The target is the ribonuclease P protein component from Candidatus Uhrbacteria.

Target sequence: MLTRPHRLTATKDIEKVWKRGHYFSTPVFGLKILRTGAPVSRFAVVAGLQVHKRAVKRNLAKRRIREALRKHIMSIAPGFDSVITARAPIVGKSYAEIEETLVWALHKVGLLI

Starting minibinder sequence: SDDDEASEELLASFLEPVDAFYWRMQQAQLQAEMAAAGGGKAKPLKPPSKEEIEEFERFMDEQFAIIRAMEA

Modelled complex:
Amino acid sequence: MLTRPHRLTATKDIEKVWKRGHYFSTPVFGLKILRTGAPVSRFAVVAGLQVHKRAVKRNLAKRRIREALRKHIMSIAPGFDSVITARAPIVGKSYAEIEETLVWALHKVGLLI
Amino acid sequence: SDDDEASEELLASFLEPVDAFYWRMQQAQLQAEMAAAGGGKAKPLKPPSKEEIEEFERFMDEQFAIIRAMEA
């Protein structure tokens, strides 16, 4: 689980990310990113029914993304709010593949220090 | 907590179609760029029309209004 300062939870803030942020896609999730200038970067991770019908599978996908974020959190630049939306292909991936995709995406969008 | 999980699932039900729409727009653009560059087989995805974009923007506004109302 991400620590509390890195959690993006307020609906108003999530709406700003969708309306004003920039979109980046991977085969296993979408990433919507908004530069906020705040001292900490925050993340919301979602997985809906399009990912899988069973909640255990959706929760696993969310946990794996959050664990990869936690592992790399000290390497992530501050000042961003991001929404990560899992997609169905994530269900067939290993944790290492998900982690690699996340790190690659963060690098491509300029969030890695 | 159970409240955090329920809120996340509600947000996912609203945000998953939003992500799908942006994904479709990006994939259609990438396929158009590949077709222009090489004339490949970039035919299966069609870009959304202006009407679809406007409808999607109204949908997004409505969904966030619903979520805000539930939080108040």

All structures and binding effects described here are computed, and only experiment could confirm them.

The first candidate substitutes D19L, F64N and E71S in the binder, and the prediction is that it probably binds less well. In the parent, here the starting design, D19 on the first helix hydrogen-bonds to target Y23 and lies against target T85. On the second helix, F64 nestles among target T11, I14, E15 and W18, while E71 hydrogen-bonds to target T11. Leucine cannot keep the hydrogen bond, and asparagine offers little nonpolar surface, but the candidate has no reliable pose in which to check either explanation.

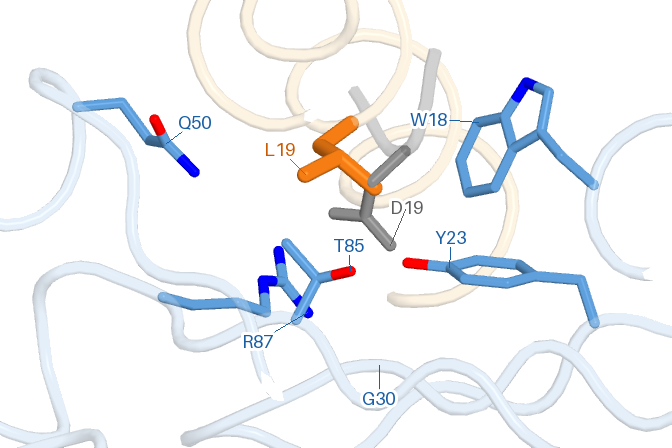
D19L beside target W18, Y23, T85 and R87, with the old side chain gray, the new one orange and target residues blue. These views use one predicted model apiece and draw its polar contacts as dashes; a bond that most other predictions lack is treated as absent in the text.

Relative to the parent, E8W, F64N and E71T seem to disfavor the modelled complex. Binder E8 forms salt bridges with target K62 and R66, which tryptophan cannot do, and the F64 ring is again removed. The binder's placement is uncertain, and the effects cannot be separated.

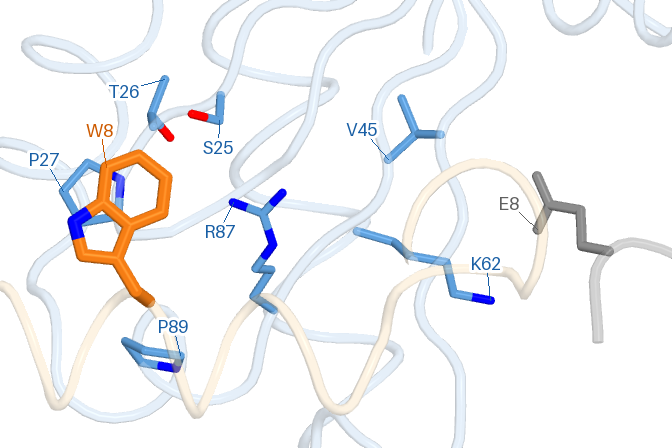
E8W, laid onto the parent's pose, with target V45, K62 and R87.

Under E8D, L15F and D61E, the predicted interface is neither stronger nor weaker. The shorter D8 keeps the salt bridge to target R66 but loses K62. Binder F15 adds target I14 to leucine's contact with W18, while E61 only grazes target K19, its former salt-bridge partner. Gains and losses may cancel, and the parent stays.

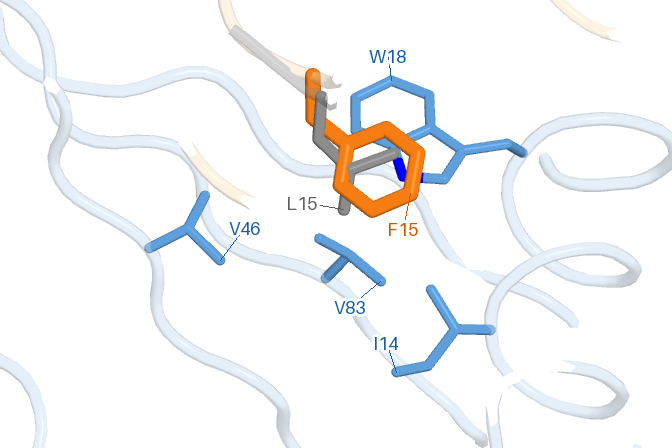
L15F with target I14, W18 and V46.

For L11M, F64L and I67N, the computed verdict is worsened binding, with no dependable pose. Binder L11 only brushes target I14 in the parent, whereas F64 and I67 both rest on target T11. A smaller side chain at 64 and a polar one at 67 plausibly thin this nonpolar patch.

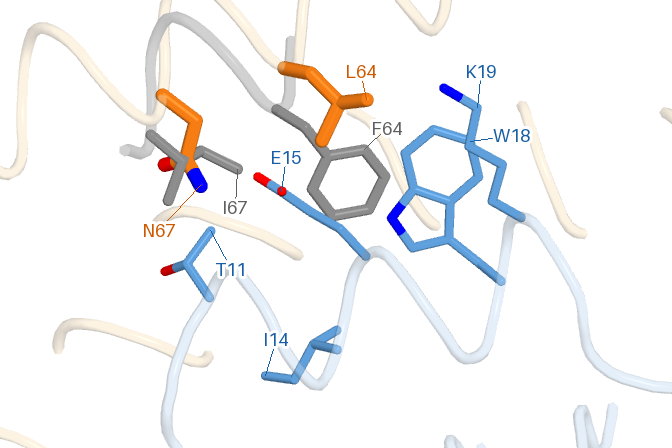
F64L and I67N with target T11, I14, E15 and W18.

In the presence of E8T, D19I, D61L and E71L, predicted binding appears diminished. These substitutions remove carboxylates that pair with target K62 and R66, Y23, K19 and T11, respectively. Losing acidic partners for such a basic surface is a likely cost, although the complex is too uncertain to show it.

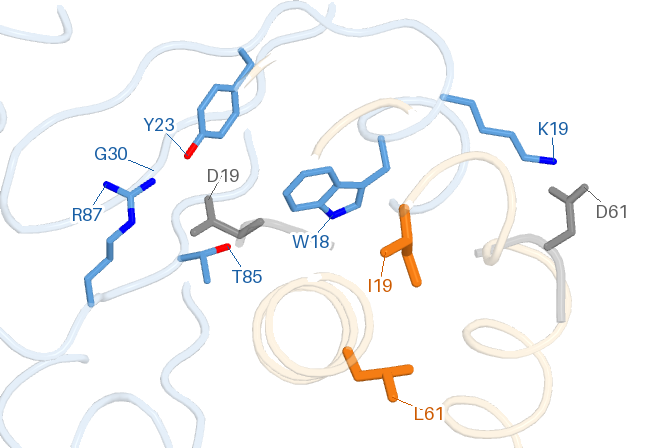
D19I and D61L, laid onto the parent's pose, with target W18, K19, Y23 and T85.

With E5D and Q26M, the binder is expected to bind about as strongly as before. Shortening binder E5 breaks its salt bridge to target K62. Binder Q26 touches target Y23 and hydrogen-bonds to S25, whereas methionine simply lies against F24 and S25. Those polar contacts seem dispensable or compensated, and the parent is unchanged.

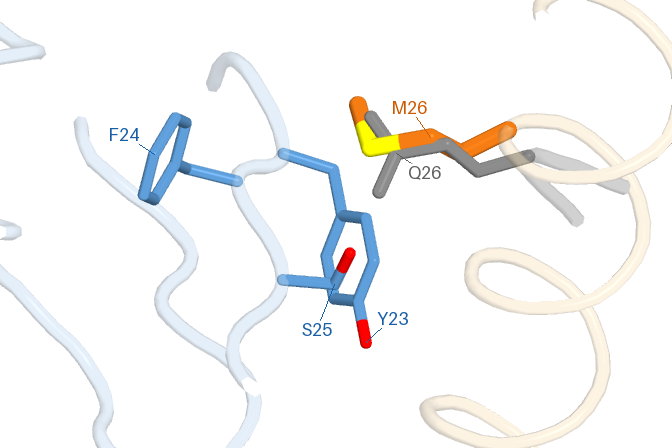
Q26M with target Y23, F24 and S25.

The next candidate carries Q26F alone and is probably a better binder, by prediction. Phenylalanine gives up the hydrogen bonds to target S25 but spans Y23, F24 and S25 together. Elsewhere, binder M60 gains contact with target K19, and binder E16 loses a hydrogen bond to the target V51 backbone. A flat ring appears to suit this stretch of strand better than an amide does. This candidate becomes the parent.

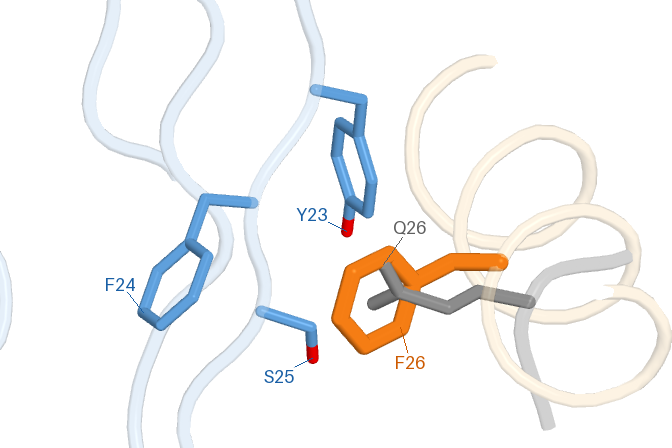
Q26F with target Y23, F24 and S25.

Compared with that parent, W23H, M60R and I66R seem to favor the computed complex. Binder H23 keeps tryptophan's contacts with target Y23 and R87 and adds a hydrogen bond to S25. Binder R60 lies along target W18 and K19 as methionine did, and binder position 66 has no lasting contact in either form. Binder L11 also reaches target V46. The new hydrogen bond is a plausible contributor, though untested alone, and all three substitutions are carried forward.

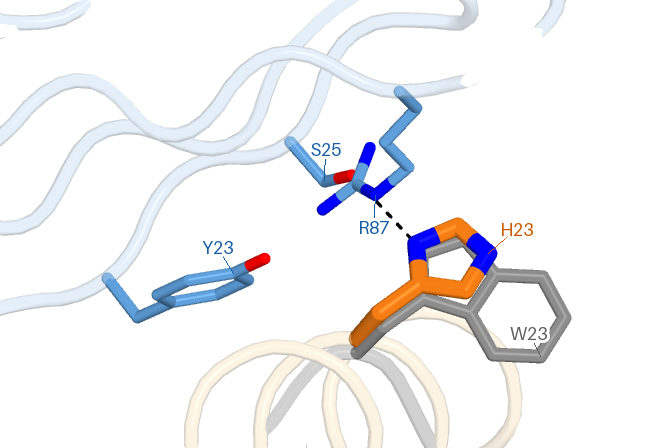
W23H with target Y23, S25 and R87.

Under E9W and F64R, the modelled interface becomes much weaker, and no trustworthy pose emerges. Tryptophan cannot maintain the salt bridge from binder E9 to target R58. Arginine at 64 brings a charge to the site beside target I14 and W18, which may be poorly tolerated even with target E15 nearby.

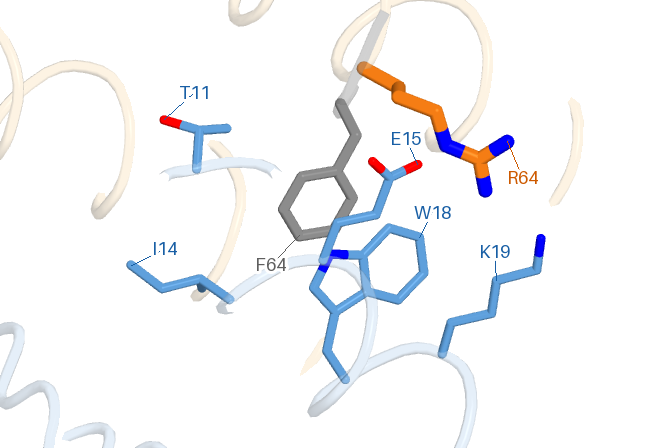
F64R with target T11, I14, E15 and W18.

The predicted verdict on Y22F, F26A, R60A and E71Y is greatly worsened binding. Binder F22 still sits against target W18, Y23 and K32, but lacks the hydroxyl that bonded to the W18 backbone. Binder A26 loses target F24 and S25, A60 loses target K19, and Y71 drops the hydrogen bond to target T11. Every substitution removes something, so the cost may be cumulative.

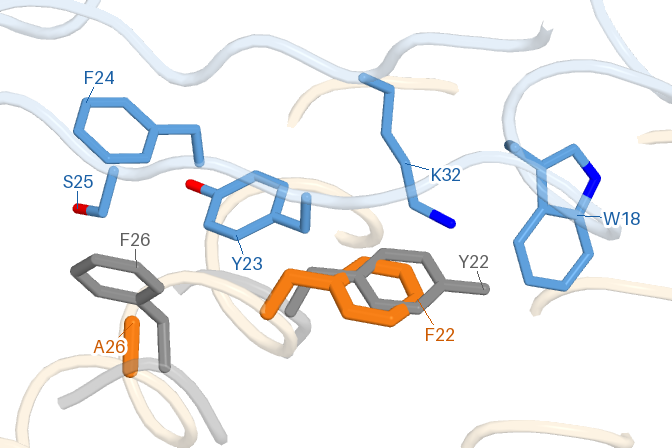
Y22F and F26A with target W18, Y23, F24, S25 and K32.

With S1D and A12S present, computed binding appears reduced. Binder D1 only grazes target R7. Binder A12 lightly touches the target's V46 to G48 segment, and serine adds a hydrogen bond to the A47 backbone. The contacts do not explain the decline, but they show that an extra hydrogen bond is no guarantee of a predicted gain.

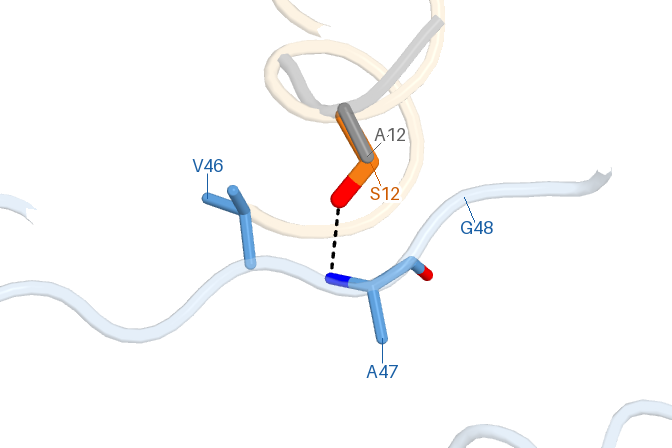
A12S with target V46, A47 and G48.

If the binder receives Y22H and H23W, it is predicted to bind far less strongly. Binder H22 keeps tyrosine's neighbors but loses the hydrogen bond to the target W18 backbone. Restoring tryptophan at 23 forfeits the hydrogen bond to target S25, and binder D19 loses packing against target W18 and Y23. Both replacements of Y22 sacrifice the same backbone bond, suggesting that its hydroxyl matters, though neither comes alone.

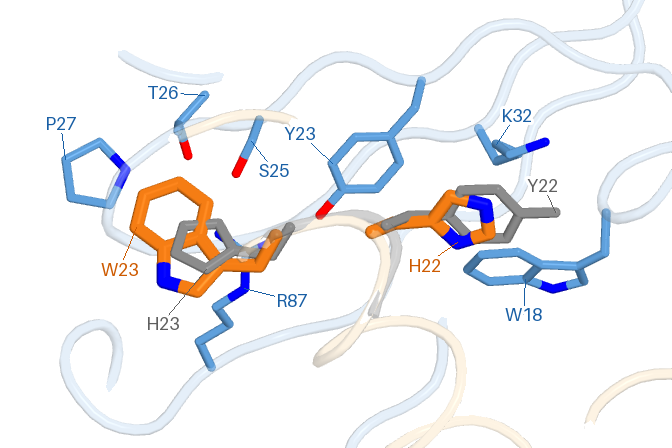
Y22H and H23W with target W18, Y23, S25, K32 and R87.

A candidate with V18I and Q29R is probably a better binder in the calculation. Binder I18 rests on target W18 as valine did, with an extra carbon that may improve the fit. Binder R29 just reaches target Y23, where glutamine had no lasting contact, while binder L11 loses target V46. These modest changes leave the cause unclear. Both substitutions pass into the new parent.

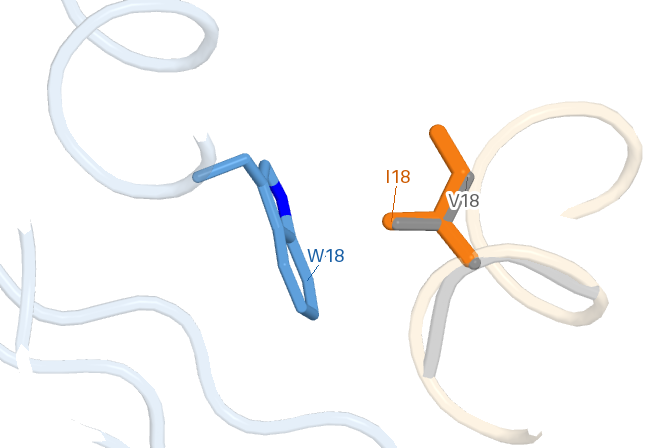
V18I with target W18.

Relative to this parent, D61E and F64V seem to strongly disfavor the predicted complex. Binder E61 behaves like aspartate, pairing with target K19 while lying near the like-charged E15. Binder V64, however, touches only target E15, abandoning T11, I14 and W18. The missing ring is the likelier cause, since valine is nonpolar but too short to cover this site.

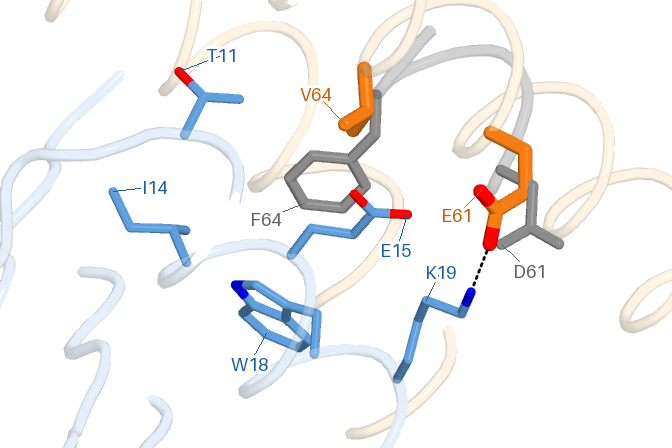
F64V and D61E with target T11, I14, E15, W18 and K19.

Under L15Q, D19Y, F64Y and R68Y, the interface is expected to become far weaker. In the parent, binder L15 touches target W18, binder D19 now also forms a salt bridge with target R87, and binder R68 pairs with target E15. The substitutions remove these charges and add polar groups at 15 and 64. Without a credible pose, their individual costs are unknown.

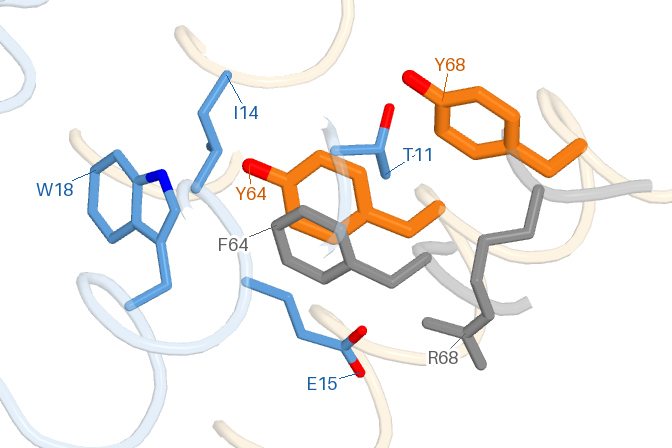
R68Y and F64Y, laid onto the parent's pose, with target T11, I14, E15 and W18.

For E16V, D19F and R60Y, the modelled verdict is sharply worsened binding, again with uncertain placement. Binder E16 hydrogen-bonds to the backbone of target G48, L49 and Q50. A carboxylate suits a loop's exposed amide groups, which valine's side chain cannot satisfy. Binder F19 likewise cannot keep the polar links to target Y23 and R87, and Y60 changes the side chain lying over target W18 and K19.

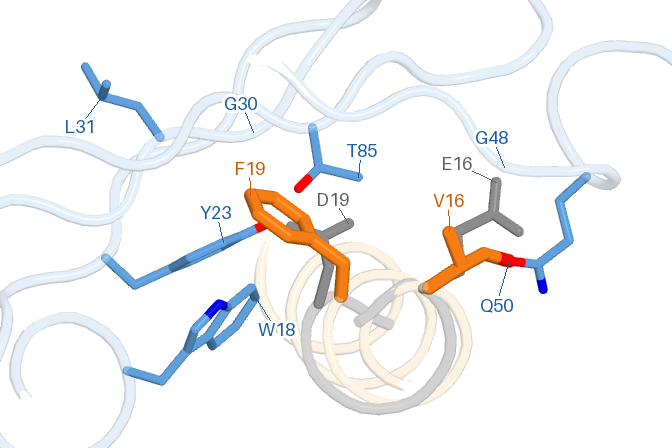
D19F and E16V with target W18, Y23, G48, Q50 and T85.

In the presence of F64W alone, predicted binding appears greatly diminished. Tryptophan touches the same target residues, T11, I14, E15 and W18, and binder R68 and E71 gain some packing nearby. However, binder R60 and D61 both lose target K19. The larger ring may shift the second helix. Together with the smaller and more polar replacements, this suggests a site closely matched to phenylalanine.

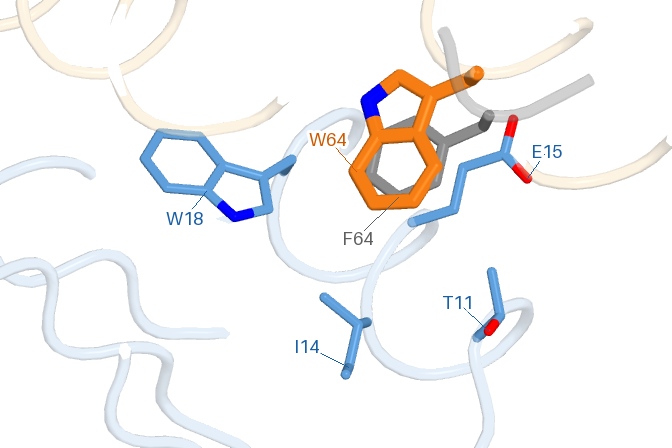
F64W with target T11, I14, E15 and W18.

Given D3S, I18N and F26W, the binder is computed to bind much less strongly. Binder position 3 has no lasting target contact either way. Binder N18 still touches target W18, but presents an amide where a hydrocarbon lay. Binder W26 keeps target Y23 and S25 while losing F24. Either interface substitution could be responsible.

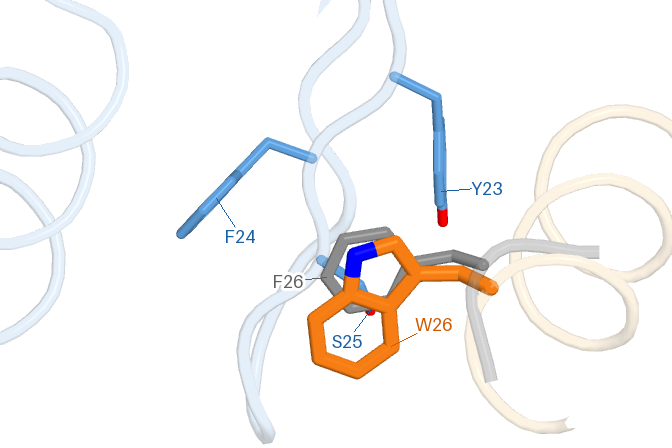
F26W with target Y23, F24 and S25.

A candidate with A6E, E9R, K41P and E54A is predicted to be probably a better binder. Binder positions 6, 41 and 54 have no persistent target contact before or after. Binder R9 trades a salt bridge with target R58 for packing against it, despite their like charges, and binder L15 gains target V46. Arginines can stack, and proline may stiffen the binder's loop, but the contacts do not clearly explain the gain. All four substitutions are kept.

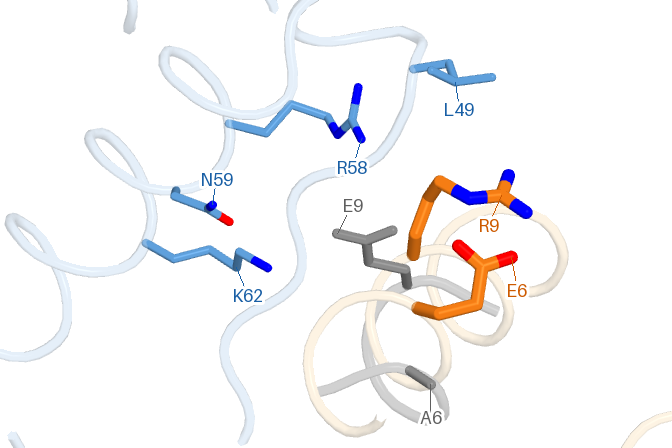
E9R and A6E with target L49, R58, N59 and K62.

This candidate is the best overall, with a confidently modelled interface and predicted binding far better than the start. It carries A6E, E9R, V18I, W23H, Q26F, Q29R, K41P, E54A, M60R and I66R.

Final sequence: SDDDEESERLLASFLEPIDAFYHRMFQARLQAEMAAAGGGPAKPLKPPSKEEIAEFERFRDEQFARIRAMEA

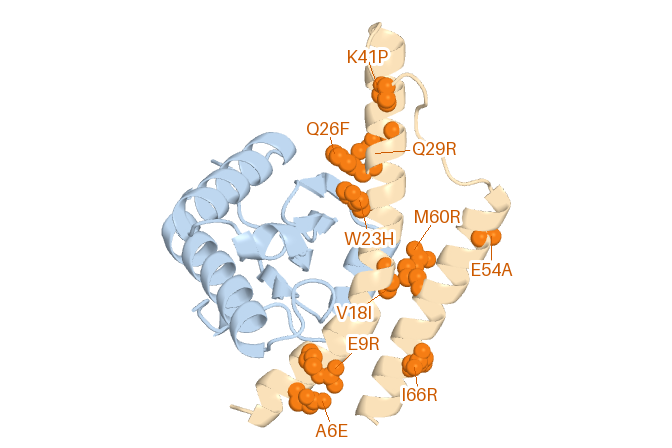
The final complex, with the target pale blue, the binder pale orange and side chains that differ from the start as orange spheres.

The predictions favor a binder that surrounds target W18 and covers the neighboring strand. Phenylalanine is preferred at binder 64, against target I14, E15 and W18, and at binder 26, across target Y23, F24 and S25. These two choices have the firmest support, from single substitutions. Evidence from combined substitutions favors an aliphatic side chain at binder 18, tyrosine at 22 to reach the target W18 backbone, and histidine at 23 to bond with target S25.

Around this core, the favored designs keep binder E16 for the target's G48 to Q50 backbone and binder D19 for target Y23 and R87. They also retain binder E8 for target K62 and R66, binder R68 for target E15, and binder I67 and E71 for target T11. The salt bridges from binder 5 and 9 appear less important. The predictions argue against shrinking, enlarging or adding polarity to F64, removing the Y22 hydroxyl, and exchanging the carboxylates at 16 and 19 for nonpolar bulk.